# Mutating a minibinder against a SUF system NifU family protein

The target is the SUF system NifU family Fe-S cluster assembly protein from Candidatus Woesearchaeota archaeon.

Target sequence: MIDIYQEELFDHYKSPRNSGSLSNPTIKINDTNPLCGDEISVTVKLKEDTIKDIKFDSRGCAVSVASASKISEELKGKKIKDVLKLDEKFVLDLLGIPISPMRLKCALLSLRTLQKGISRYKNNEK

Starting minibinder sequence: SKKLDYLLKEIIFVIHITIAQVDGVPDEEEKKRRAQEALRKIEKGLRKLSNSELRELKEMVKRELKQPGFEEEFLVMLRGVYEIIEKILKERQ

Structure prediction before any mutation:
């Protein structure tokens, strides 16, 4: 086949982990990136403010899809307070490739959407 | 075929990663060099295919080019792939 620049990242694009949606989630949120048309849906099951399970339904560019896949694996077992602290450095380190400033939104869509969902959940508990 | 479905995913991935690394970068010579390098890697893989496989992949790429929602930068590179397939088939006449 083709000599792939990043075989691990390609695997996450080709076979996204934790793909789909949870049937009875604690958190459900959708978002889009209107500049490139990427779409994402996130469902999360919480136990004691810890991510017990998480699924992304992601459609879009390879960066967006692969990012969601890697994030889903990394964030299982994390406290939602800790997830809210994560930034672009976390995502870029996880991807392991340089991303131009112009395309950073593609890489971040999954994390930012998840963080929006967590914030709404915490506000609704009030 | 499963082989060609896999190869199309590889092509799309290489194009997306290339764009993600160069889009908005002011060095136009570097952007062109990165795009050409990506297409060269794709061509190397395409040359391993039979004429029958190349004709099938050409039609798959043509269908992808007709899909709505793709960015111009992506379409430019995918058209480049289509042209490379045609070049290889012509060389093998």
């Amino acid at each position: 086949m083709i000599d792939i620049y990043q075989e691990e990242l390609f695997d996450h694009y080709k076979s996204p982990r934790n793909s789909g949606s949870l049937s009875n989630p604690t958190i459900k949120i959708n978002d889009t990136n209107p500049l490139c048309g990427d779409e994402i849906s996130v469902t999360v099951k919480l136990k004691e403010d810890t991510i017990k399970d998480i699924k992304f339904d992601s459609r879009g560019c390879a960066v967006s899809v692969a990012s969601a896949s890697k994030i889903s694996e990394e964030l299982k077992g994390k406290k939602i307070k800790d997830v809210l602290k994560l930034d672009e450095k976390f995502v870029l380190d996880l991807l392991g490739i340089p991303i131009s400033p112009m395309r950073l939104k593609c890489a971040l869509l999954s994390l930012r959407t998840l963080q929006k969902g967590i914030s709404r959940y915490k506000n609704n508990e009030k | 075929s499963k082989k060609l479905d896999y190869l199309l995913k590889e092509i799309i991935f290489v194009i997306h990663i290339t764009i993600a690394q160069v889009d908005g970068v002011p060095d136009e010579e570097e952007k062109k060099r990165r795009a050409q390098e990506a297409l060269r890697k794709i061509e190397k893989g395409l040359r391993k295919l039979s004429n029958s496989e190349l004709r099938e992949l050409k039609e798959m790429v043509k269908r992808e080019l007709k899909q709505p929602g793709f960015e111009e930068e992506f379409l430019v590179m995918l058209r480049g792939v289509y042209e490379i397939i045609e070049k290889i088939l012509k060389e093998r006449q």

All structures here are computer models, and every effect on binding is predicted from them rather than measured.

## 1. K9S/E10D

Both mutations fall in the binder's first helix. Lys9 lies against target Phe10, while Glu10 touches target Met1, Ile2, Ile4 and Phe10 and hydrogen-bonds to the Ile2 backbone.

The predicted effect on binding is strongly negative, and the starting design remains the parent. The variant has no reliable bound arrangement to inspect. Both side chains are shorter and may no longer reach the target, but this pair cannot tell us which matters more.

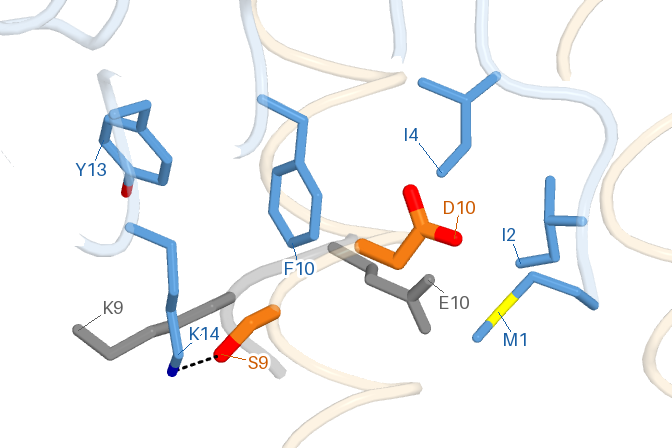
K9S/E10D beside target Met1, Ile2, Ile4 and Phe10, with old side chains in gray, new ones in orange and target residues in blue. Only one of the repeated predictions is pictured each time, with dashes for its possible hydrogen bonds; the discussion ignores those that don't recur across predictions.

## 2. K58R/G80S

Binder Lys58 is in helix 3 and Gly80 in helix 4, and neither keeps up any contact with the target.

Where K58R/G80S is made, predicted affinity is essentially preserved, and the parent stays. Arg58 and Ser80 also sit clear of the interface, which probably explains the tolerance.

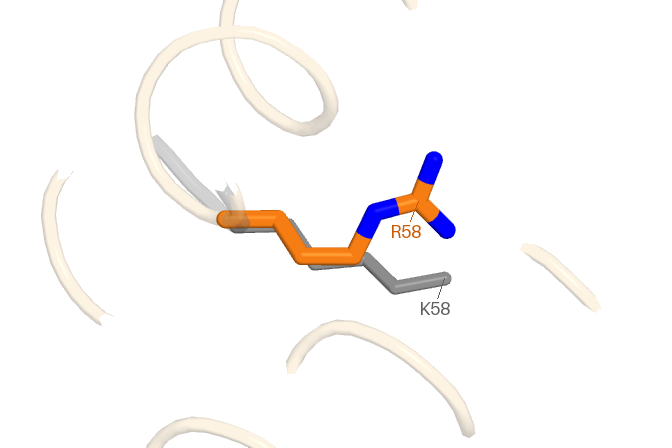
K58R, with no target residue near enough to draw.

## 3. E10H/G24D

Binder Glu10 holds the target's N-terminal segment, while Gly24, in the loop after helix 1, just brushes target Met102.

The E10H/G24D variant is one to drop, as it is predicted to bind far worse. His10 still meets target Ile2, Ile4 and Phe10 but loses Met1 and the hydrogen bond to Ile2. Asp24 settles against target Ser100 and Pro101. Elsewhere, binder Asp23 loses its backbone hydrogen bond to target Ser100, and binder Lys3 leaves target Met1. Both ends of the interface are disturbed, so either mutation could be responsible.

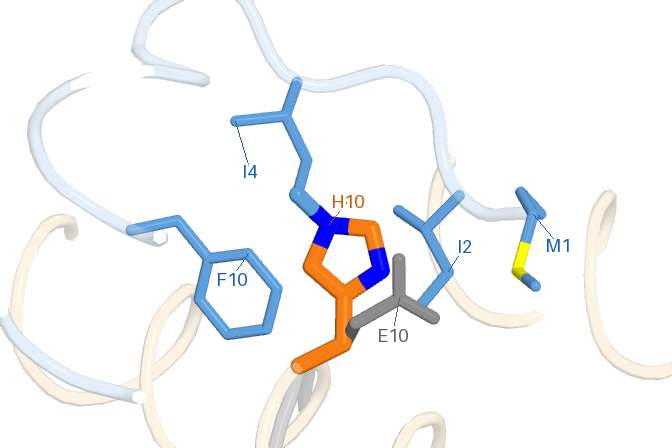
E10H with target Met1, Ile2, Ile4 and Phe10.

## 4. A20V

Binder Ala20, late in helix 1, rests against target Arg103 and hydrogen-bonds through its backbone to target Ser100.

The computed effect of A20V on binding is negative, so alanine stays. Val20 keeps those interactions and adds target Val63 and Ile99. Farther along the helix, however, binder Lys3 and Leu7 let go of the target's Met1–Ile2 segment, which meets binder Phe13 and Val14 instead. A bulkier, β-branched residue this close to the target may shift how the helix sits.

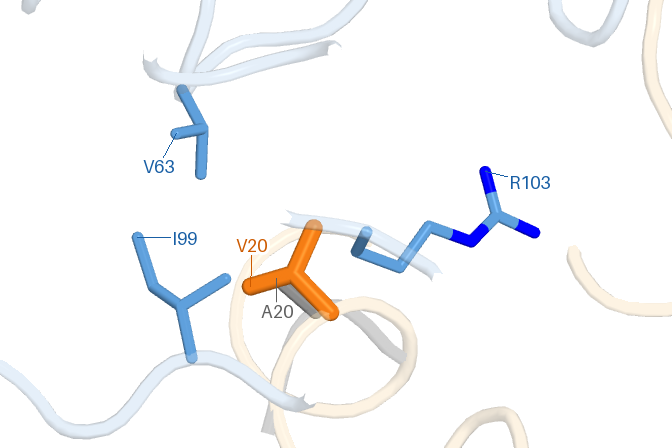
A20V with target Val63, Ile99 and Arg103.

## 5. I19V/D23E

Binder Ile19, in helix 1, grazes target Arg103. Asp23, in the following loop, lies against target Met102 and Arg103, forms a salt bridge with the latter, and hydrogen-bonds through its backbone to target Ser100.

With I19V/D23E, modelled affinity falls sharply, and the pair is discarded. Val19 remains peripheral. Glu23 keeps the salt bridge and hydrogen bond but no longer nestles against Arg103. The extra methylene may spoil a close fit, though the contact changes are modest for such a loss and Val19 may contribute.

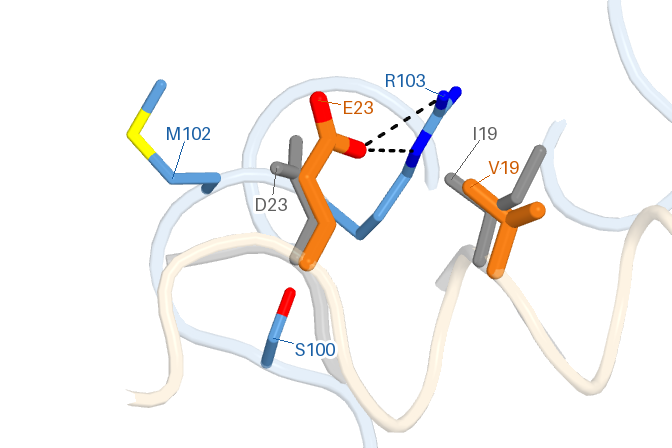
I19V/D23E with target Ser100, Met102 and Arg103.

## 6. Q21M/K48E

Binder Gln21, in helix 1, leans on target Pro98, and Lys48, in helix 2, only skims target Met1.

The Q21M/K48E variant is expected to bind worse and is dropped. Met21 still meets Pro98, while Glu48 has no lasting contact. Packing around the target's N-terminus is reshuffled, with binder Leu7 losing target Ile2 and binder Glu10 losing target Ile4 as other contacts form. The cost could come from removing the amide or from reversing the charge.

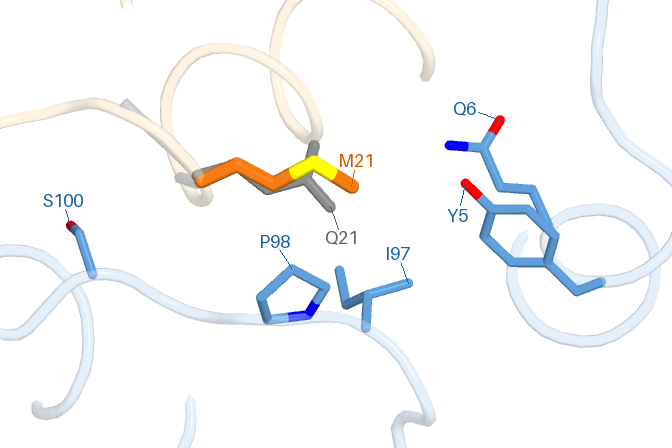
Q21M with target Gln6, Ile97, Pro98 and Ser100.

## 7. Y6G/F13D

In helix 1, binder Tyr6 covers target Phe10 and Lys14. Binder Phe13 sits among target Ile4, Leu9, Phe10, Tyr13 and Ala62.

The effect on predicted binding is severely negative, and the parent is retained. No convincing complex emerges. Burying a carboxylate in a hydrophobic pocket is usually expensive, and glycine tends to destabilize a helix, so both mutations are plausible culprits.

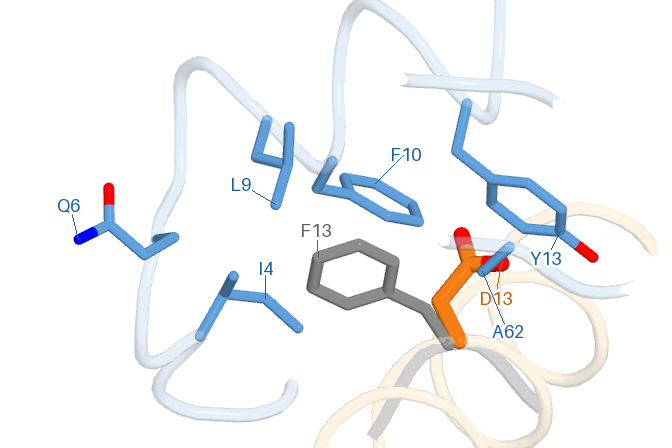
F13D laid onto the parent's pose, among target Ile4, Leu9, Phe10, Tyr13 and Ala62.

## 8. L7I

Binder Leu7, early in helix 1, touches target Met1 and Ile2.

Where L7I is made, computed affinity holds about level, and the parent keeps leucine. Ile7 retains only Met1. Binder Lys3 loses that same target residue, while binder Glu71 picks up target Cys36. This edge of the interface seems to accept either aliphatic shape.

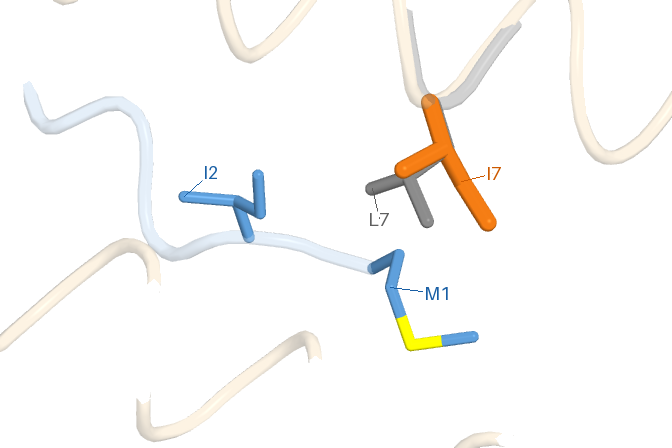
L7I with target Met1 and Ile2.

## 9. K3H/D23Q

Binder Lys3, at the start of helix 1, contacts target Met1, and the binder's loop residue Asp23 pairs with target Arg103.

The K3H/D23Q variant is set aside, with weaker binding predicted. His3 makes no sustained contact. Gln23 preserves the packing and the backbone bond to target Ser100, but offers Arg103 a neutral hydrogen bond in place of the salt bridge. Losing the charge pair is a reasonable explanation, although it cannot be separated from the change at position 3.

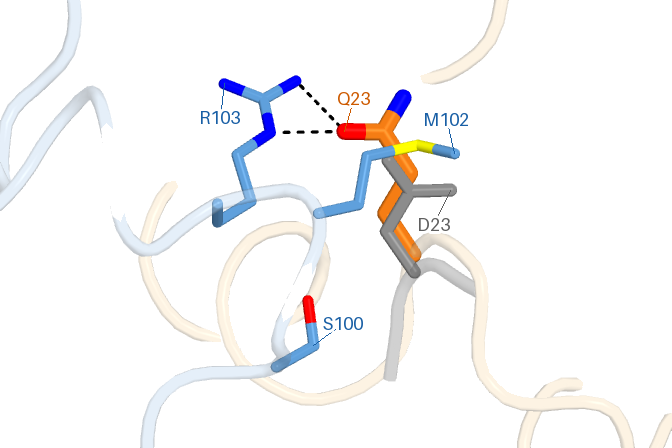
D23Q with target Ser100, Met102 and Arg103.

## 10. E10D

This mutation removes one methylene from binder Glu10, which spans target Met1, Ile2, Ile4 and Phe10 and bonds to the Ile2 backbone.

The modelled effect on binding is strongly negative, so glutamate stays. As in variant 1, the binder cannot be placed with confidence, and E10D alone is evidently enough for that. Since the charge is unchanged, the likely problem is reach, perhaps compounded by aspartate's lower helix propensity.

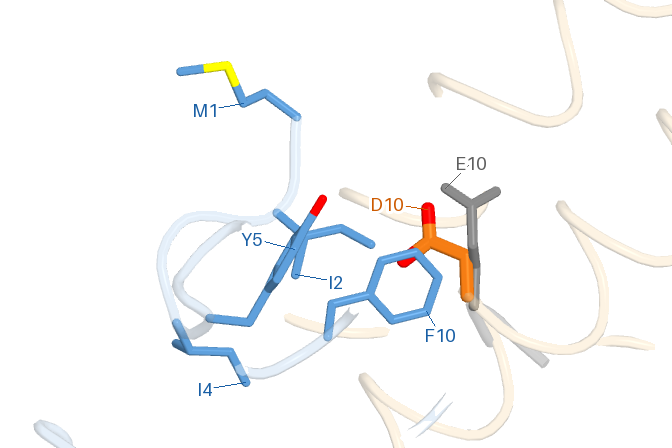
E10D with target Met1, Ile2, Ile4, Tyr5 and Phe10.

## 11. Y6T/V25L

Binder Tyr6 lies across target Phe10 and Lys14. Val25, in the loop after helix 1, has no regular partner on the target.

Where Y6T/V25L is made, predicted affinity climbs, and this becomes the parent. Thr6 only brushes Phe10 and Lys14, and binder Lys9 now reaches target Lys14. Leu25 lightly touches target Ser100 and Pro101. Removing the ring may make room for Lys9, and leucine may extend the loop's nonpolar surface, but neither mutation can be credited alone.

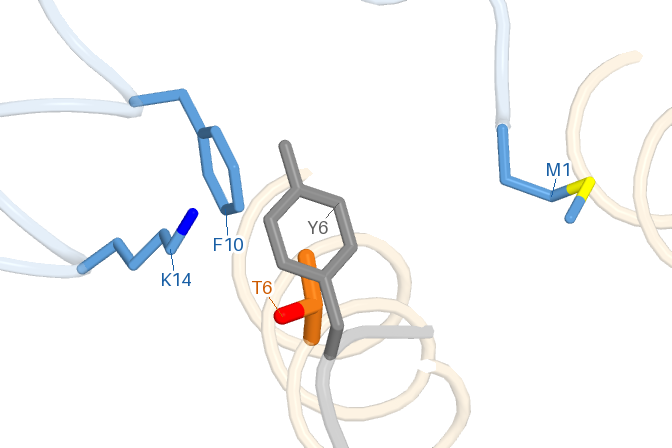
Y6T with target Met1, Phe10 and Lys14.

## 12. V14I/I17Y

Midway along helix 1, binder Val14 grazes target Ile2 and Ile4, and binder Ile17 rests on target Ile97.

The V14I/I17Y variant is dropped, being predicted to bind worse than the new parent. Ile14 and binder Lys41 now engage target Ile2, and Tyr17 adds target Gln6 while keeping Ile97. These gains do not explain the decline, though the larger side chains might crowd an already fitted surface.

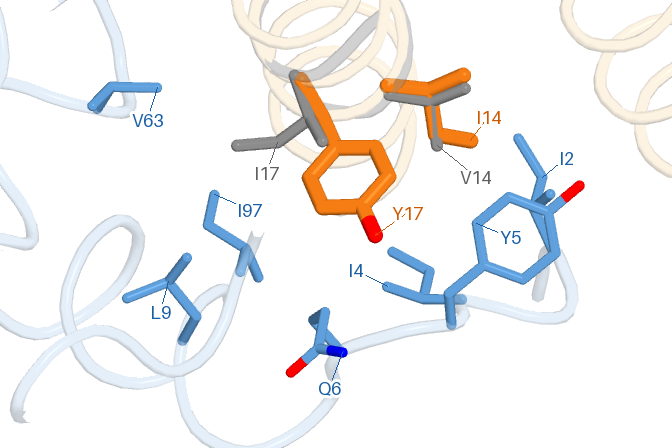
V14I/I17Y with target Ile2, Ile4, Gln6 and Ile97.

## 13. A20Y/D23E

Binder Ala20 and Asp23 both hydrogen-bond through their backbones to target Ser100 and lie against target Arg103, with Asp23 supplying a salt bridge.

The predicted effect of the pair is heavily negative, and neither mutation is kept. There is no dependable bound model. Given the result with valine, tyrosine is probably too large for position 20, but D23E also appeared in the much poorer variant 5 and may share the blame.

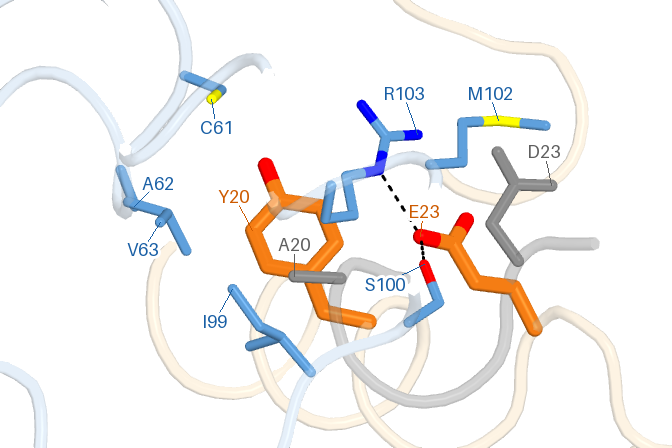
A20Y/D23E with target Val63, Ile99, Ser100, Met102 and Arg103.

## 14. E10K

In the current parent, binder Glu10 hydrogen-bonds to the backbones of target Met1 and Ile2 and contacts target Met1, Ile4 and Phe10. Lysine reverses its charge.

With E10K, modelled affinity rises, and the variant becomes the parent. Lys10 bonds to the Ile2 backbone, runs along target Ile2, Ile4 and Phe10, and forms a salt bridge with target Glu7. Binder Thr6 also settles onto target Phe10, and binder Ile11 onto target Ile2.

The position appears to need a long, flexible chain with a polar tip, which glutamate and lysine offer and aspartate and histidine do not. Lysine's advantage probably comes from the added charge pair.

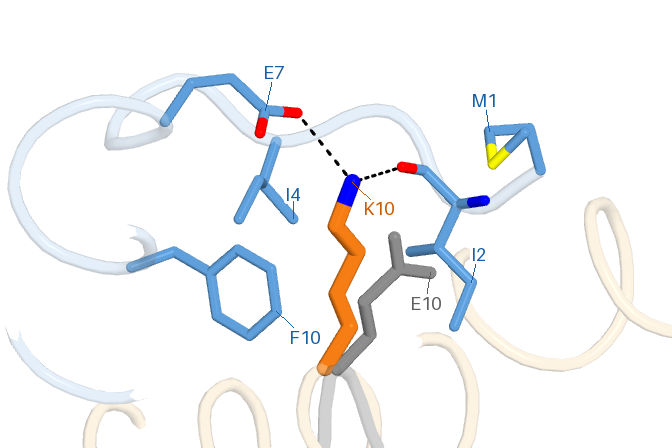
E10K with target Met1, Ile2, Ile4, Glu7 and Phe10.

## 15. V22T/L78M

Binder Val22, at the end of helix 1, skims target Ser100, while Leu78 in helix 4 is off the interface.

The V22T/L78M variant brings no real gain or loss in predicted binding, so the parent stands. Both new residues remain as peripheral as the old ones. Binder Gln21 gains a hydrogen bond to the backbone of target Pro98, without evident benefit.

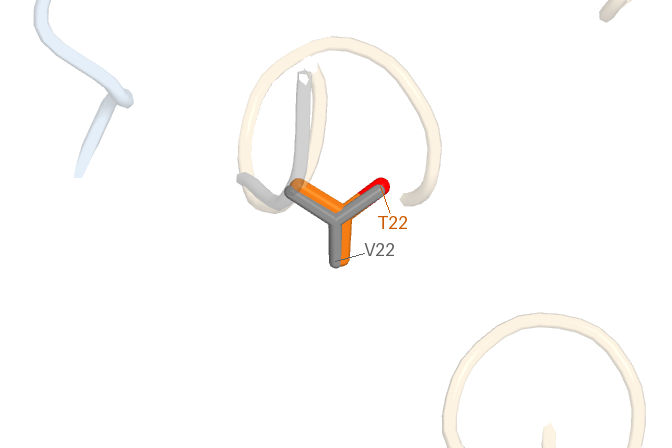
V22T, with no target residue within drawing distance.

## 16. I19H/K48V

Binder Ile19 makes glancing contact with target Arg103, as binder Lys48 does with target Met1.

Where I19H/K48V is made, expected affinity slips, and the parent is unchanged. His19 hydrogen-bonds to Arg103 and Val48 still grazes Met1, so the contacts do not account for the loss. Either mutation might instead weaken the binder's own helices.

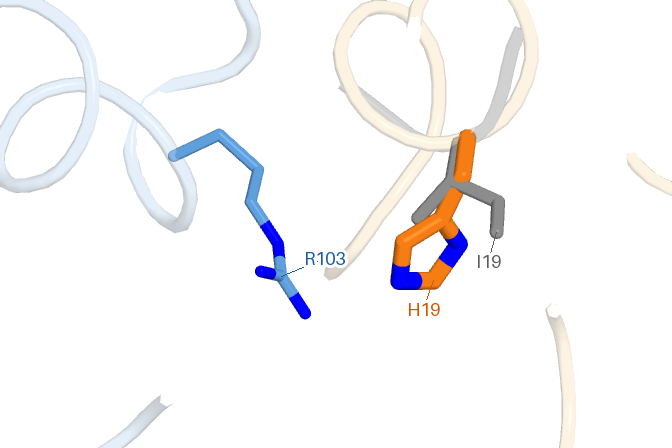
I19H with target Arg103.

## 17. F13L/A20P

Binder Phe13 fills the pocket lined by target Ile4, Gln6, Leu9, Phe10, Tyr13 and Ala62. Binder Ala20 presents its backbone to target Ser100 and touches target Arg103.

The F13L/A20P variant is discarded, with far worse binding predicted. It yields no trustworthy docked structure. Leucine may underfill the pocket, while proline lacks an amide hydrogen and could distort the helix just where it meets Ser100. Their shares of the loss are unresolved.

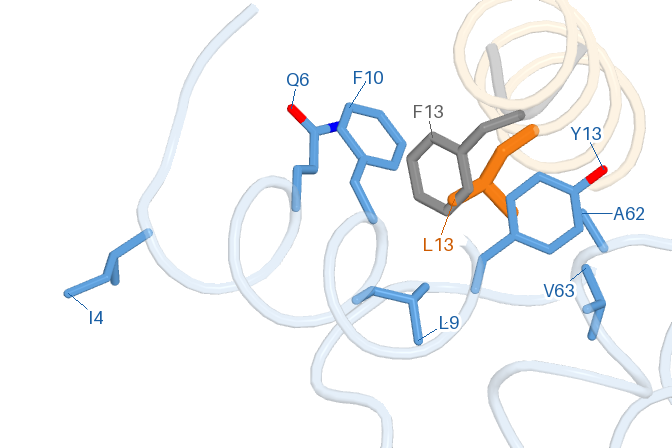
F13L with target Ile4, Gln6, Leu9, Phe10, Tyr13 and Ala62.

## 18. I12L

Binder Ile12, in helix 1, has only a marginal contact with target Tyr13.

The computed effect of I12L on binding is negative, and isoleucine stays. Leu12 touches Tyr13 just as lightly, but binder Lys9 loses target Lys14, and binder His16 loses its hydrogen bond to the backbone of target Ala62. Lys9 and His16 lie a helical turn to either side of Ile12, which may help position them.

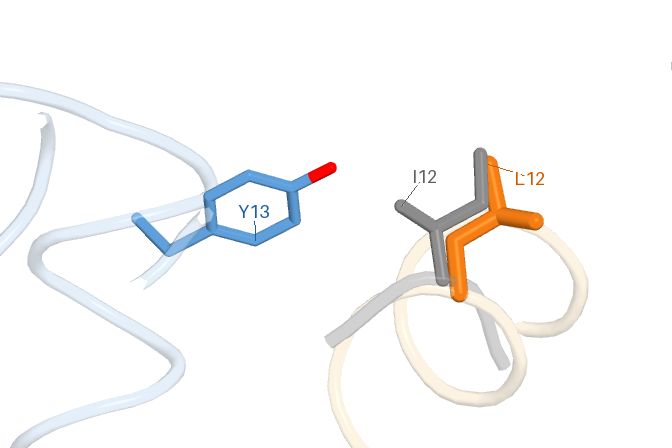
I12L with target Tyr13.

## The final design

The best design is variant 14, which carries Y6T/E10K/V25L. It is predicted to bind better than the starting design, and its interface is modelled with confidence.

Final sequence: SKKLDTLLKKIIFVIHITIAQVDGLPDEEEKKRRAQEALRKIEKGLRKLSNSELRELKEMVKRELKQPGFEEEFLVMLRGVYEIIEKILKERQ

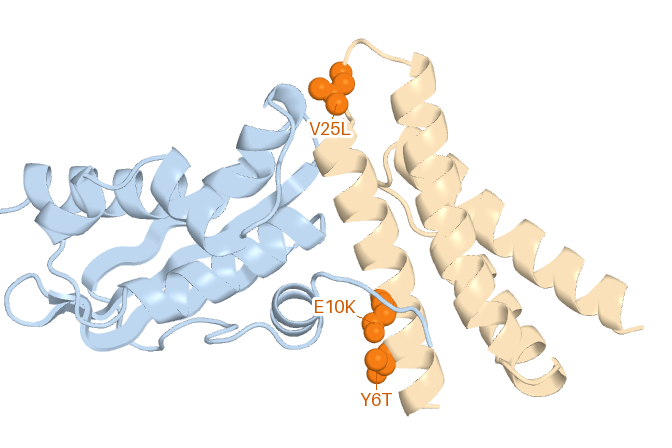
The whole final complex, with the target in pale blue, the binder in pale orange and the Y6T/E10K/V25L side chains as orange spheres.

## What this target wants from a binder

The predictions favor an interface carried by helix 1 and the loop after it. At its center, the binder's aromatic Phe13 fills a largely hydrophobic pocket. Nearby, binder His16 bonds to the backbone of target Ala62, and binder Ile17 and Gln21 cover target Ile97 and Pro98.

Toward the target's N-terminus, they favor a long, polar-tipped residue at binder position 10, with lysine the best tried, likely because it reaches target Glu7. Binder position 7 accepts leucine or isoleucine. At the other end, they favor the small binder Ala20 with its backbone against target Ser100, and the short acidic Asp23, which joins binder Glu71 in pairing with target Arg103. Binder Thr6 and Leu25 are favored as a pair.

The clearest things to avoid, in these models, are shortening position 10, enlarging Ala20 and swapping Ile12 for leucine. Replacing Phe13 or Asp23 also looks unwise, although those changes always came with a second mutation. The mutations tried in helices 3 and 4 make little difference, and extra contacts alone are no assurance of better predicted binding.